The target is the addiction module toxin RelE from Lactobacillaceae.

Target sequence: MQVEFYERGCKPFFKKHRRQQNDVEAMIRAAITREVATGMTKVKLATKKRVAGQSIYEFRLNLGKLGSARLAFTVDQDHATVYFISSHFQKATFSHEFGQVVTEIERR

Starting nanobody, numbered sequentially along the chain: EVQLVESGGRLVRTGGSLRLSCAASGFLENFFSVGWFRQAPGKEREVVAAIIISTGETTHASFVKGRFTISRDNAKNTVYLQMNSLKPEDTAVYYCAAFDSPPARRKGGKNYWGQGTQVTVSS

Predicted complex (target, then binder):
């Protein structure tokens, strides 16, 4: 499954984990693959808004020694775009931070 | 309309093996993914394994890692679950499900479910 990362929303998280970035990307790809292959039953809408006509979903991901994270993504067929990743995995904090990212995407 | 028919469920002893089959009435290649789910009495339905049809990528739940393997045969439009080292905790109705798109929770996107096949593992 192809997974791409929206630079503006993901770069701050990857900077915090620079030495492990390849491993973290692989873990995220595996987790997204698992969710989309099983009917996306563990995800929730990240916002009421759409990005590029797609609903945006979010879920919490365990990164082992790196702790937990929450990410927001869209999916179209076998292609997914991760728009935001935060180590603030609590849903309320995540939703606030991601709301700012959605506003920036919509201005484009 | 797509139909899924599971088969292969039966009574087996602890440590035994079974192979479940899920035959689709249409082409497997028309689905995004196919999965095996199970539900024991009084419990929520849970994922066992799934396969993305276009890529062949598989995922397995942590509780079945190493014991169960999902596979497919596109020519027969069939998905399989090989179940080894069975335990009494594996006793459940096993369901095949197919998903025609990743966000299939919307009107227009469809999840298709089989009738289920009973697997019973005795001590």
């Amino acid at each position: 499954m192809q997974v791409e990362f929206y630079e503006r929303g993901c770069k701050p998280f990857f900077k915090k984990h620079r030495r492990q970035q390849n491993d973290v990307e692989a873990m995220i790809r595996a987790a997204i693959t698992r969710e989309v292959a099983t009917g996306m039953t563990k995800v929730k809408l990240a916002t009421k808004k759409r990005v590029a006509g797609q609903s945006i979903y979010e879920f919490r991901l365990n990164l082992g020694k790196l702790g937990s994270a929450r990410l927001a993504f869209t999916v179209d067929q076998d292609h997914a775009t991760v728009y935001f990743i935060s180590s603030h995995f609590q849903k309320a904090t995540f939703s606030h931070e991601f709301g700012q990212v959605v506003t920036e995407i919509e201005r484009r | 309309e797509v139909q899924l028919v599971e088969s292969g469920g039966r009574l087996v002893r602890t440590g035994g093996s079974l192979r479940l089959s899920c035959a689709a009435s249409g082409f497997l290649e028309n689905f995004f993914s196919v999965g095996w789910f199970r539900q024991a009495p009084g419990k929520e339905r849970e994922v066992v394994a799934a396969i993305i049809i276009s890529t062949g990528e598989t995922t397995h739940a942590s509780f079945v890692k190493g014991r169960f393997t999902i596979s497919r045969d596109n020519a027969k439009n069939t998905v399989y679950l090989q179940m080894n080292s069975l335990k009494p905790e594996d006793t459940a109705v096993y369901y095949c499900a197919a998903f025609d798109s990743p966000p299939a929770r919307r009107k227009g996107g469809k999840n298709y479910w089989g009738q289920g096949t009973q697997v019973t593992v005795s001590s």

None of these binders was made or assayed; all structures and binding effects are predictions.

## Round 1: Positions 99 and 103

Phe99→Thr/Pro103→Tyr, both in CDR3, left predicted affinity about the same, and the starting design remained the incumbent. Thr99 lost the phenylalanine's packing against target Thr38 and Gly39. Tyr103 kept the proline's contact with target Tyr57, reached Met40 and Val75, and hydrogen-bonded to the Val75 backbone. The pose also shifted, adding hydrogen bonds to target Asp78 and Thr38, so gains and losses may have cancelled.

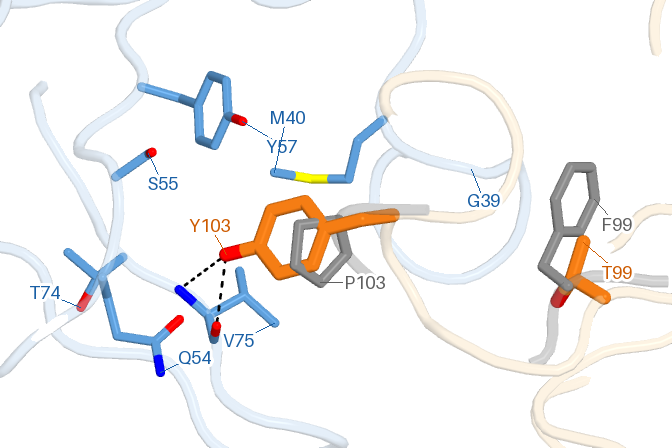
Phe99→Thr/Pro103→Tyr near target Gly39, Tyr57 and Val75, with old side chains gray, new ones orange and target residues blue. The close-ups each come from a single predicted structure, whose polar contacts are dashed; some don't hold up in repeat predictions, and the text doesn't count them.

## Round 2: Position 52

Ile52→Leu in CDR2 was predicted to weaken binding. The isoleucine had rested against Ala37 on the target helix. The variant could not be placed reliably, so its contacts offered no explanation for the cost of so conservative a change.

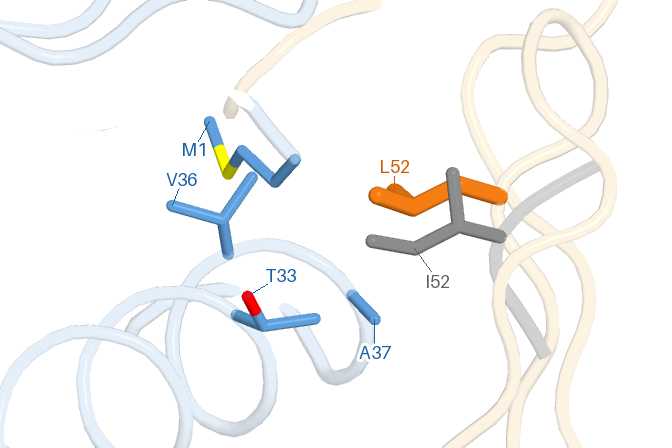
Ile52→Leu beside target Met1 and Ala37.

## Round 3: Positions 33 and 99

With Ser33→Trp/Phe99→Thr, predicted affinity was far lower. Ser33 in CDR1 had touched target Ala37 and hydrogen-bonded to its backbone, while binder Phe99 covered target Thr38 and Gly39. No dependable pose emerged. Tryptophan was plausibly too bulky for the serine's place, though the substitutions were not separated.

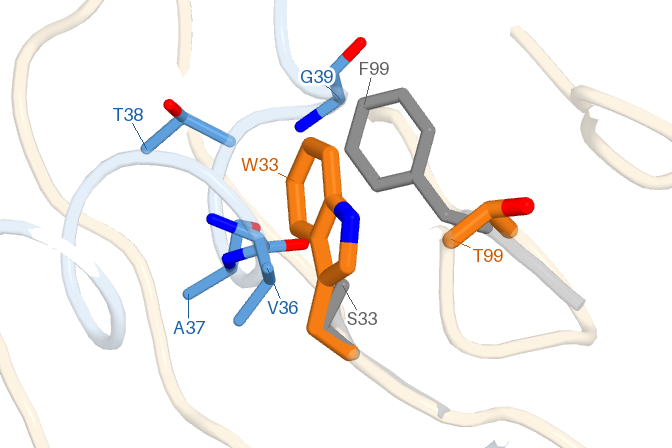
Ser33→Trp/Phe99→Thr overlaid on the incumbent's pose, near target Ala37, Thr38 and Gly39.

## Round 4: Positions 99 and 106

The Phe99→Met/Arg106→Lys variant was expected to be a weaker binder. Its placement was uncertain. Arg106 in CDR3 had no steady target contact at this stage, so losing the aromatic ring over target Thr38 and Gly39 was a possible, unproven cause.

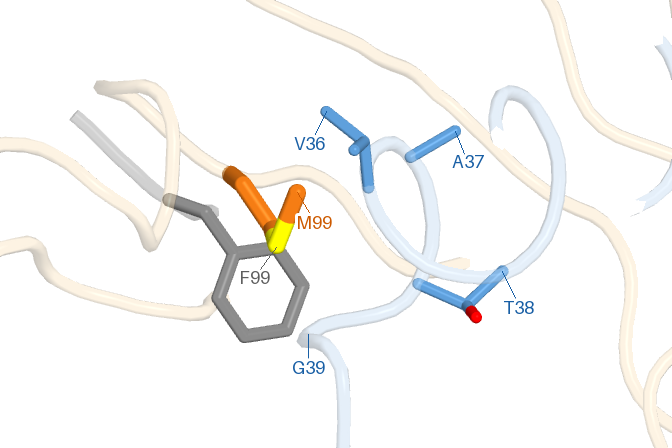
Phe99→Met beside target Thr38 and Gly39.

## Round 5: Position 33

Ser33→Ile alone made the modelled interface deteriorate sharply, leaving no trustworthy pose. Isoleucine is branched and lacks a hydroxyl to offer the backbone of target Ala37. This close approach to the helix probably suits a small, polar side chain.

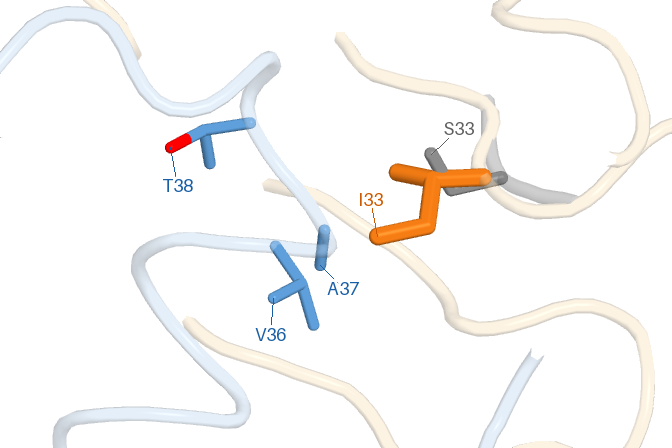
Ser33→Ile overlaid on the incumbent's pose, near target Val36, Ala37 and Thr38.

## Round 6: Positions 55 and 99

Predicted affinity was much lower for Thr55→His/Phe99→Thr. Thr55 in CDR2 had only grazed target Asp78, while the ring lying on target Thr38 and Gly39 was again removed. With no reliable pose, neither change could be singled out.

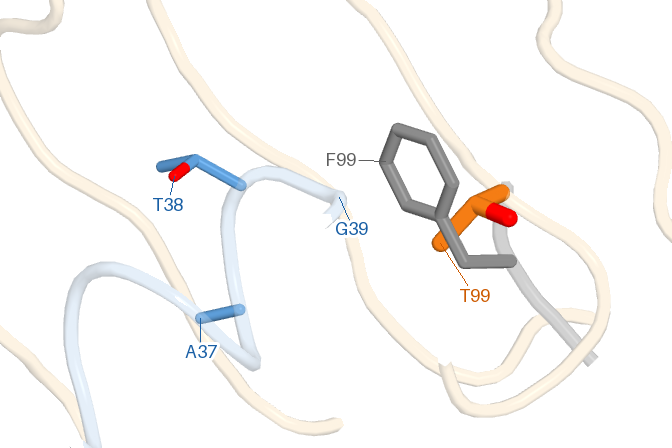
Phe99→Thr beside target Ala37, Thr38 and Gly39.

## Round 7: Positions 57 and 102

Glu57→Ile/Pro102→His was predicted to weaken binding greatly. Glu57 in CDR2 had contacted target Met1 and Thr33, hydrogen-bonding to the Met1 backbone. Pro102 in CDR3 had nestled against target Val36, Val75 and Gln77. The variant found no convincing pose, perhaps because isoleucine cannot make that hydrogen bond, or because histidine is too large and polar for the valine patch.

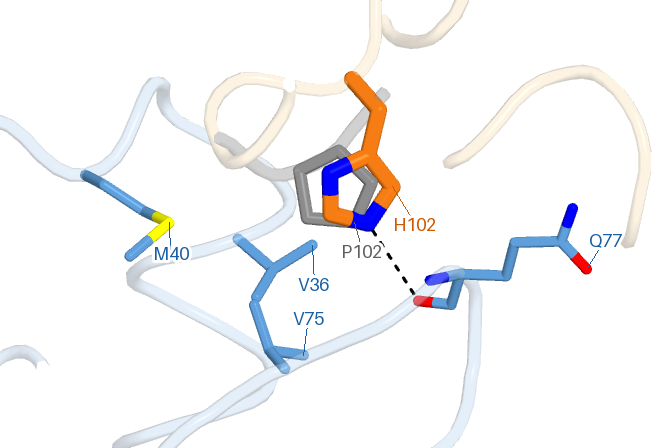
Pro102→His among target Val36, Val75 and Gln77.

## Round 8: Positions 52 and 103

Ile52→Leu/Pro103→Asn gave far higher predicted affinity and became the incumbent. Leu52 kept the contact with target Ala37 and reached Met1. Asn103 hydrogen-bonded to target Tyr57, where proline had only packed. Binder Arg105 also settled against target Gly39 and Thr41, forming a backbone-to-backbone hydrogen bond with Gly39, which binder Phe99 no longer touched.

Since Leu52 alone had been unfavorable, Asn103 probably mattered, by itself or together with the leucine. Replacing the rigid proline may have let CDR3 lie better along the target loop.

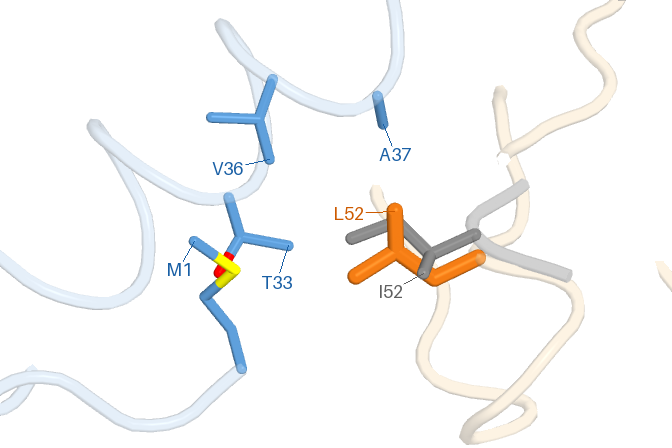
Ile52→Leu near target Met1, Thr33 and Ala37.

## Round 9: Position 106

The modelled interface deteriorated with Arg106→Glu. In the new incumbent, Arg106 lay against target Met40 and Tyr57 and hydrogen-bonded to the backbones of Met40 and Val43. Glutamate bonded to target Ser55 and Tyr57 instead, and binder Arg105 lost its hold on target Gly39. A carboxylate cannot donate hydrogen bonds to backbone carbonyls as arginine can, which likely loosened the loop.

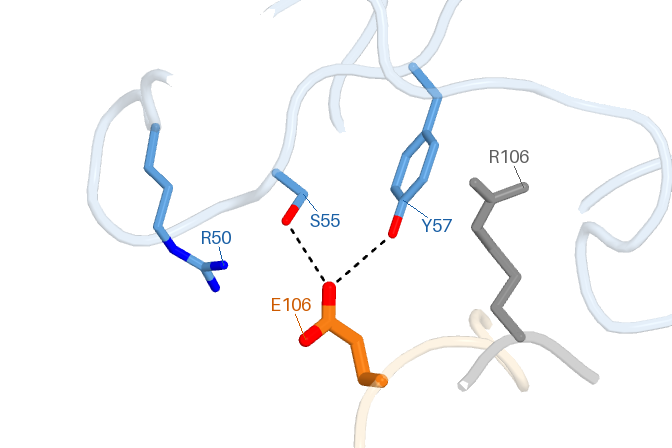
Arg106→Glu near target Arg50, Ser55 and Tyr57, with the incumbent overlaid on the new pose.

## Round 10: Positions 33 and 52

Ser33→Trp/Leu52→Ile was expected to give a much weaker binder. It removed the serine's hydrogen bond to target Ala37 and reverted the leucine touching target Met1 and Ala37. No pose was credible. Crowding at binder position 33 would fit the earlier rounds, although the reversion may have contributed.

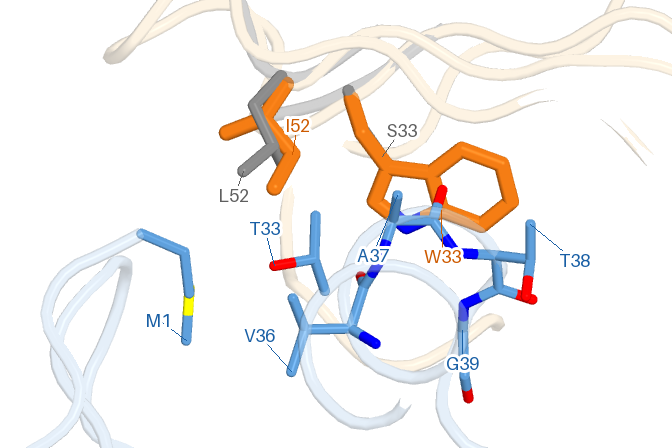
Ser33→Trp/Leu52→Ile overlaid on the incumbent's pose, near target Met1 and Ala37.

## Round 11: Position 105

Arg105→His lowered predicted affinity. Histidine still touched target Thr41 but left Gly39, whose backbone bonded to binder Ala104 instead. Neighboring Arg106 lost its hydrogen bonds to target Met40 and Val43, suggesting that the shorter ring disturbed this whole stretch of CDR3.

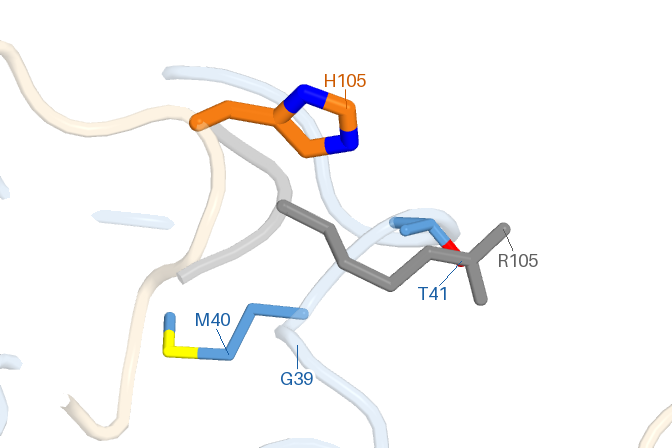
Arg105→His near target Gly39, Met40 and Thr41, with the incumbent overlaid on the new pose.

## Round 12: Position 59

Thr59→Ile in CDR2 was predicted to weaken binding. Isoleucine kept the contact with target Arg34 and added Thr33, but binder Arg105 came away from target Gly39 and Thr41. The extra hydrophobic packing apparently did not repay that loss.

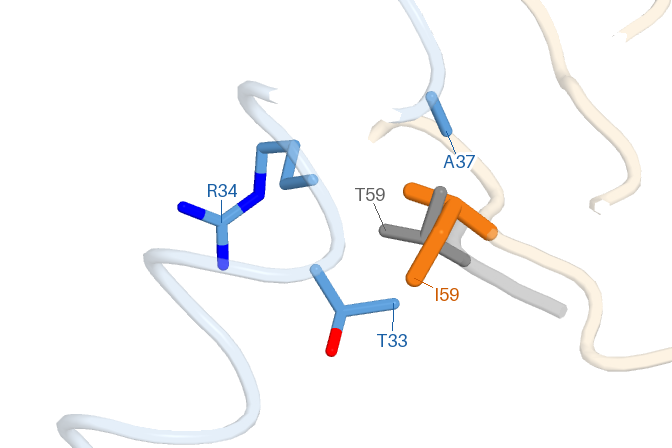
Thr59→Ile beside target Thr33 and Arg34.

## Round 13: Position 102

After Pro102→Phe, the modelled interface deteriorated severely, and the binder could not be placed with confidence. Proline had fitted against target Val36, Val75 and Gln77. Phenylalanine is hydrophobic too, so proline's compactness or backbone constraint was probably what counted.

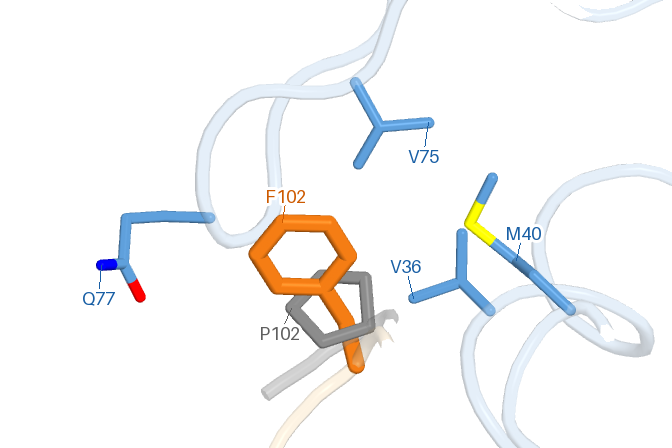
Pro102→Phe among target Val36, Met40, Val75 and Gln77.

## Round 14: Position 32

Phe32→Tyr in CDR1 was predicted to strengthen binding and was carried into the incumbent. The ring still lay against target Val36 and Gln77, and the residue gained a hydrogen bond to the Gln77 backbone. The hydroxyl seemed to add a polar anchor without sacrificing packing.

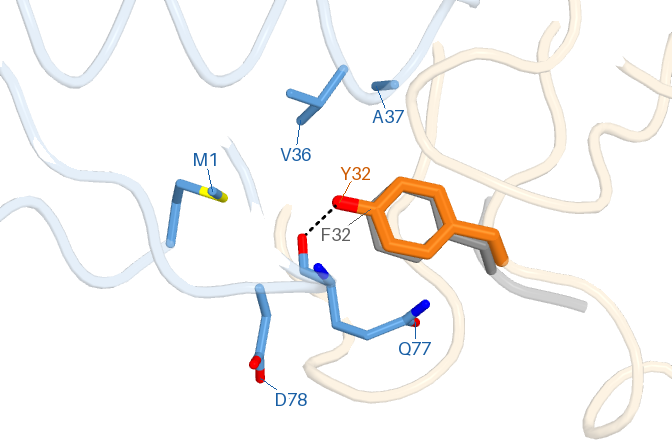
Phe32→Tyr beside target Val36, Gln77 and Asp78.

## Round 15: Position 105

Arg105→His, now on the Tyr32 background, gave far lower predicted affinity. Where arginine had engaged target Gly39 and Thr41, histidine made no lasting contact, and binder Arg106 lost its grip on target Met40. As before, the damage appeared to spread along the loop.

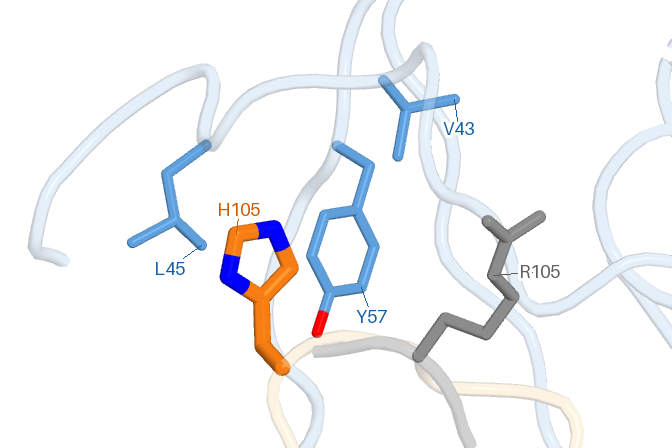
Arg105→His with target Val43, Leu45 and Tyr57, the incumbent overlaid on the new pose.

## Round 16: Positions 32 and 52

The Tyr32→Pro/Leu52→Lys variant was expected to be a far weaker binder. Proline removed the ring on target Val36 and the hydrogen bond to target Gln77, while lysine brought a charge to the position facing nonpolar target Ala37. Either could have been responsible, and the pose was too uncertain to tell.

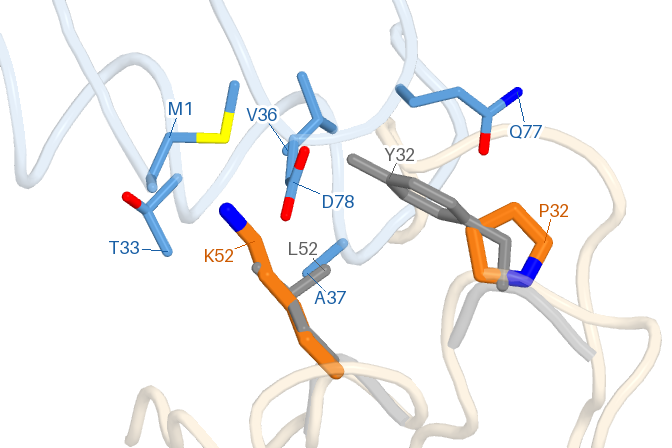
Tyr32→Pro/Leu52→Lys overlaid on the incumbent's pose, near target Val36, Ala37 and Gln77.

## What the predictions favor

The best design carried Phe32→Tyr/Ile52→Leu/Pro103→Asn. Its predicted affinity was far higher than the starting nanobody's, and its interface was modelled with moderate confidence.

Final sequence: EVQLVESGGRLVRTGGSLRLSCAASGFLENFYSVGWFRQAPGKEREVVAAILISTGETTHASFVKGRFTISRDNAKNTVYLQMNSLKPEDTAVYYCAAFDSPNARRKGGKNYWGQGTQVTVSS

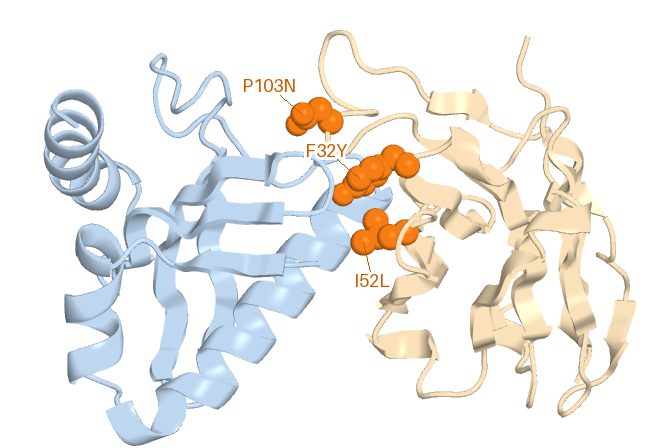
The final complex, with the target pale blue, the binder pale orange and the substituted side chains as orange spheres.

Against the target helix, the predictions favor a close fit: small, polar Ser33 bonding to the backbone of target Ala37, with nonpolar Ala50 and Leu52 of the binder alongside. Binder Phe99 and framework residues Phe37 and Val47 cover target Thr38, while binder Glu57 and Thr59 meet target Met1 and Arg34, respectively.

Around target Val36, Val75 and Gln77, they favor a hydrogen-bonding aromatic at binder position 32 and a compact proline at 102. Further along CDR3, they favor polar Asn103 facing target Tyr57, then arginines at 105 and 106 holding the target backbone at Gly39, Met40 and Val43.

They argue against bulk at binder positions 33 and 102, histidine at 105, glutamate at 106, and extra packing gained at the expense of CDR3's backbone hydrogen bonds. Replacing binder Phe99 never improved a design, although it was only tried in combination.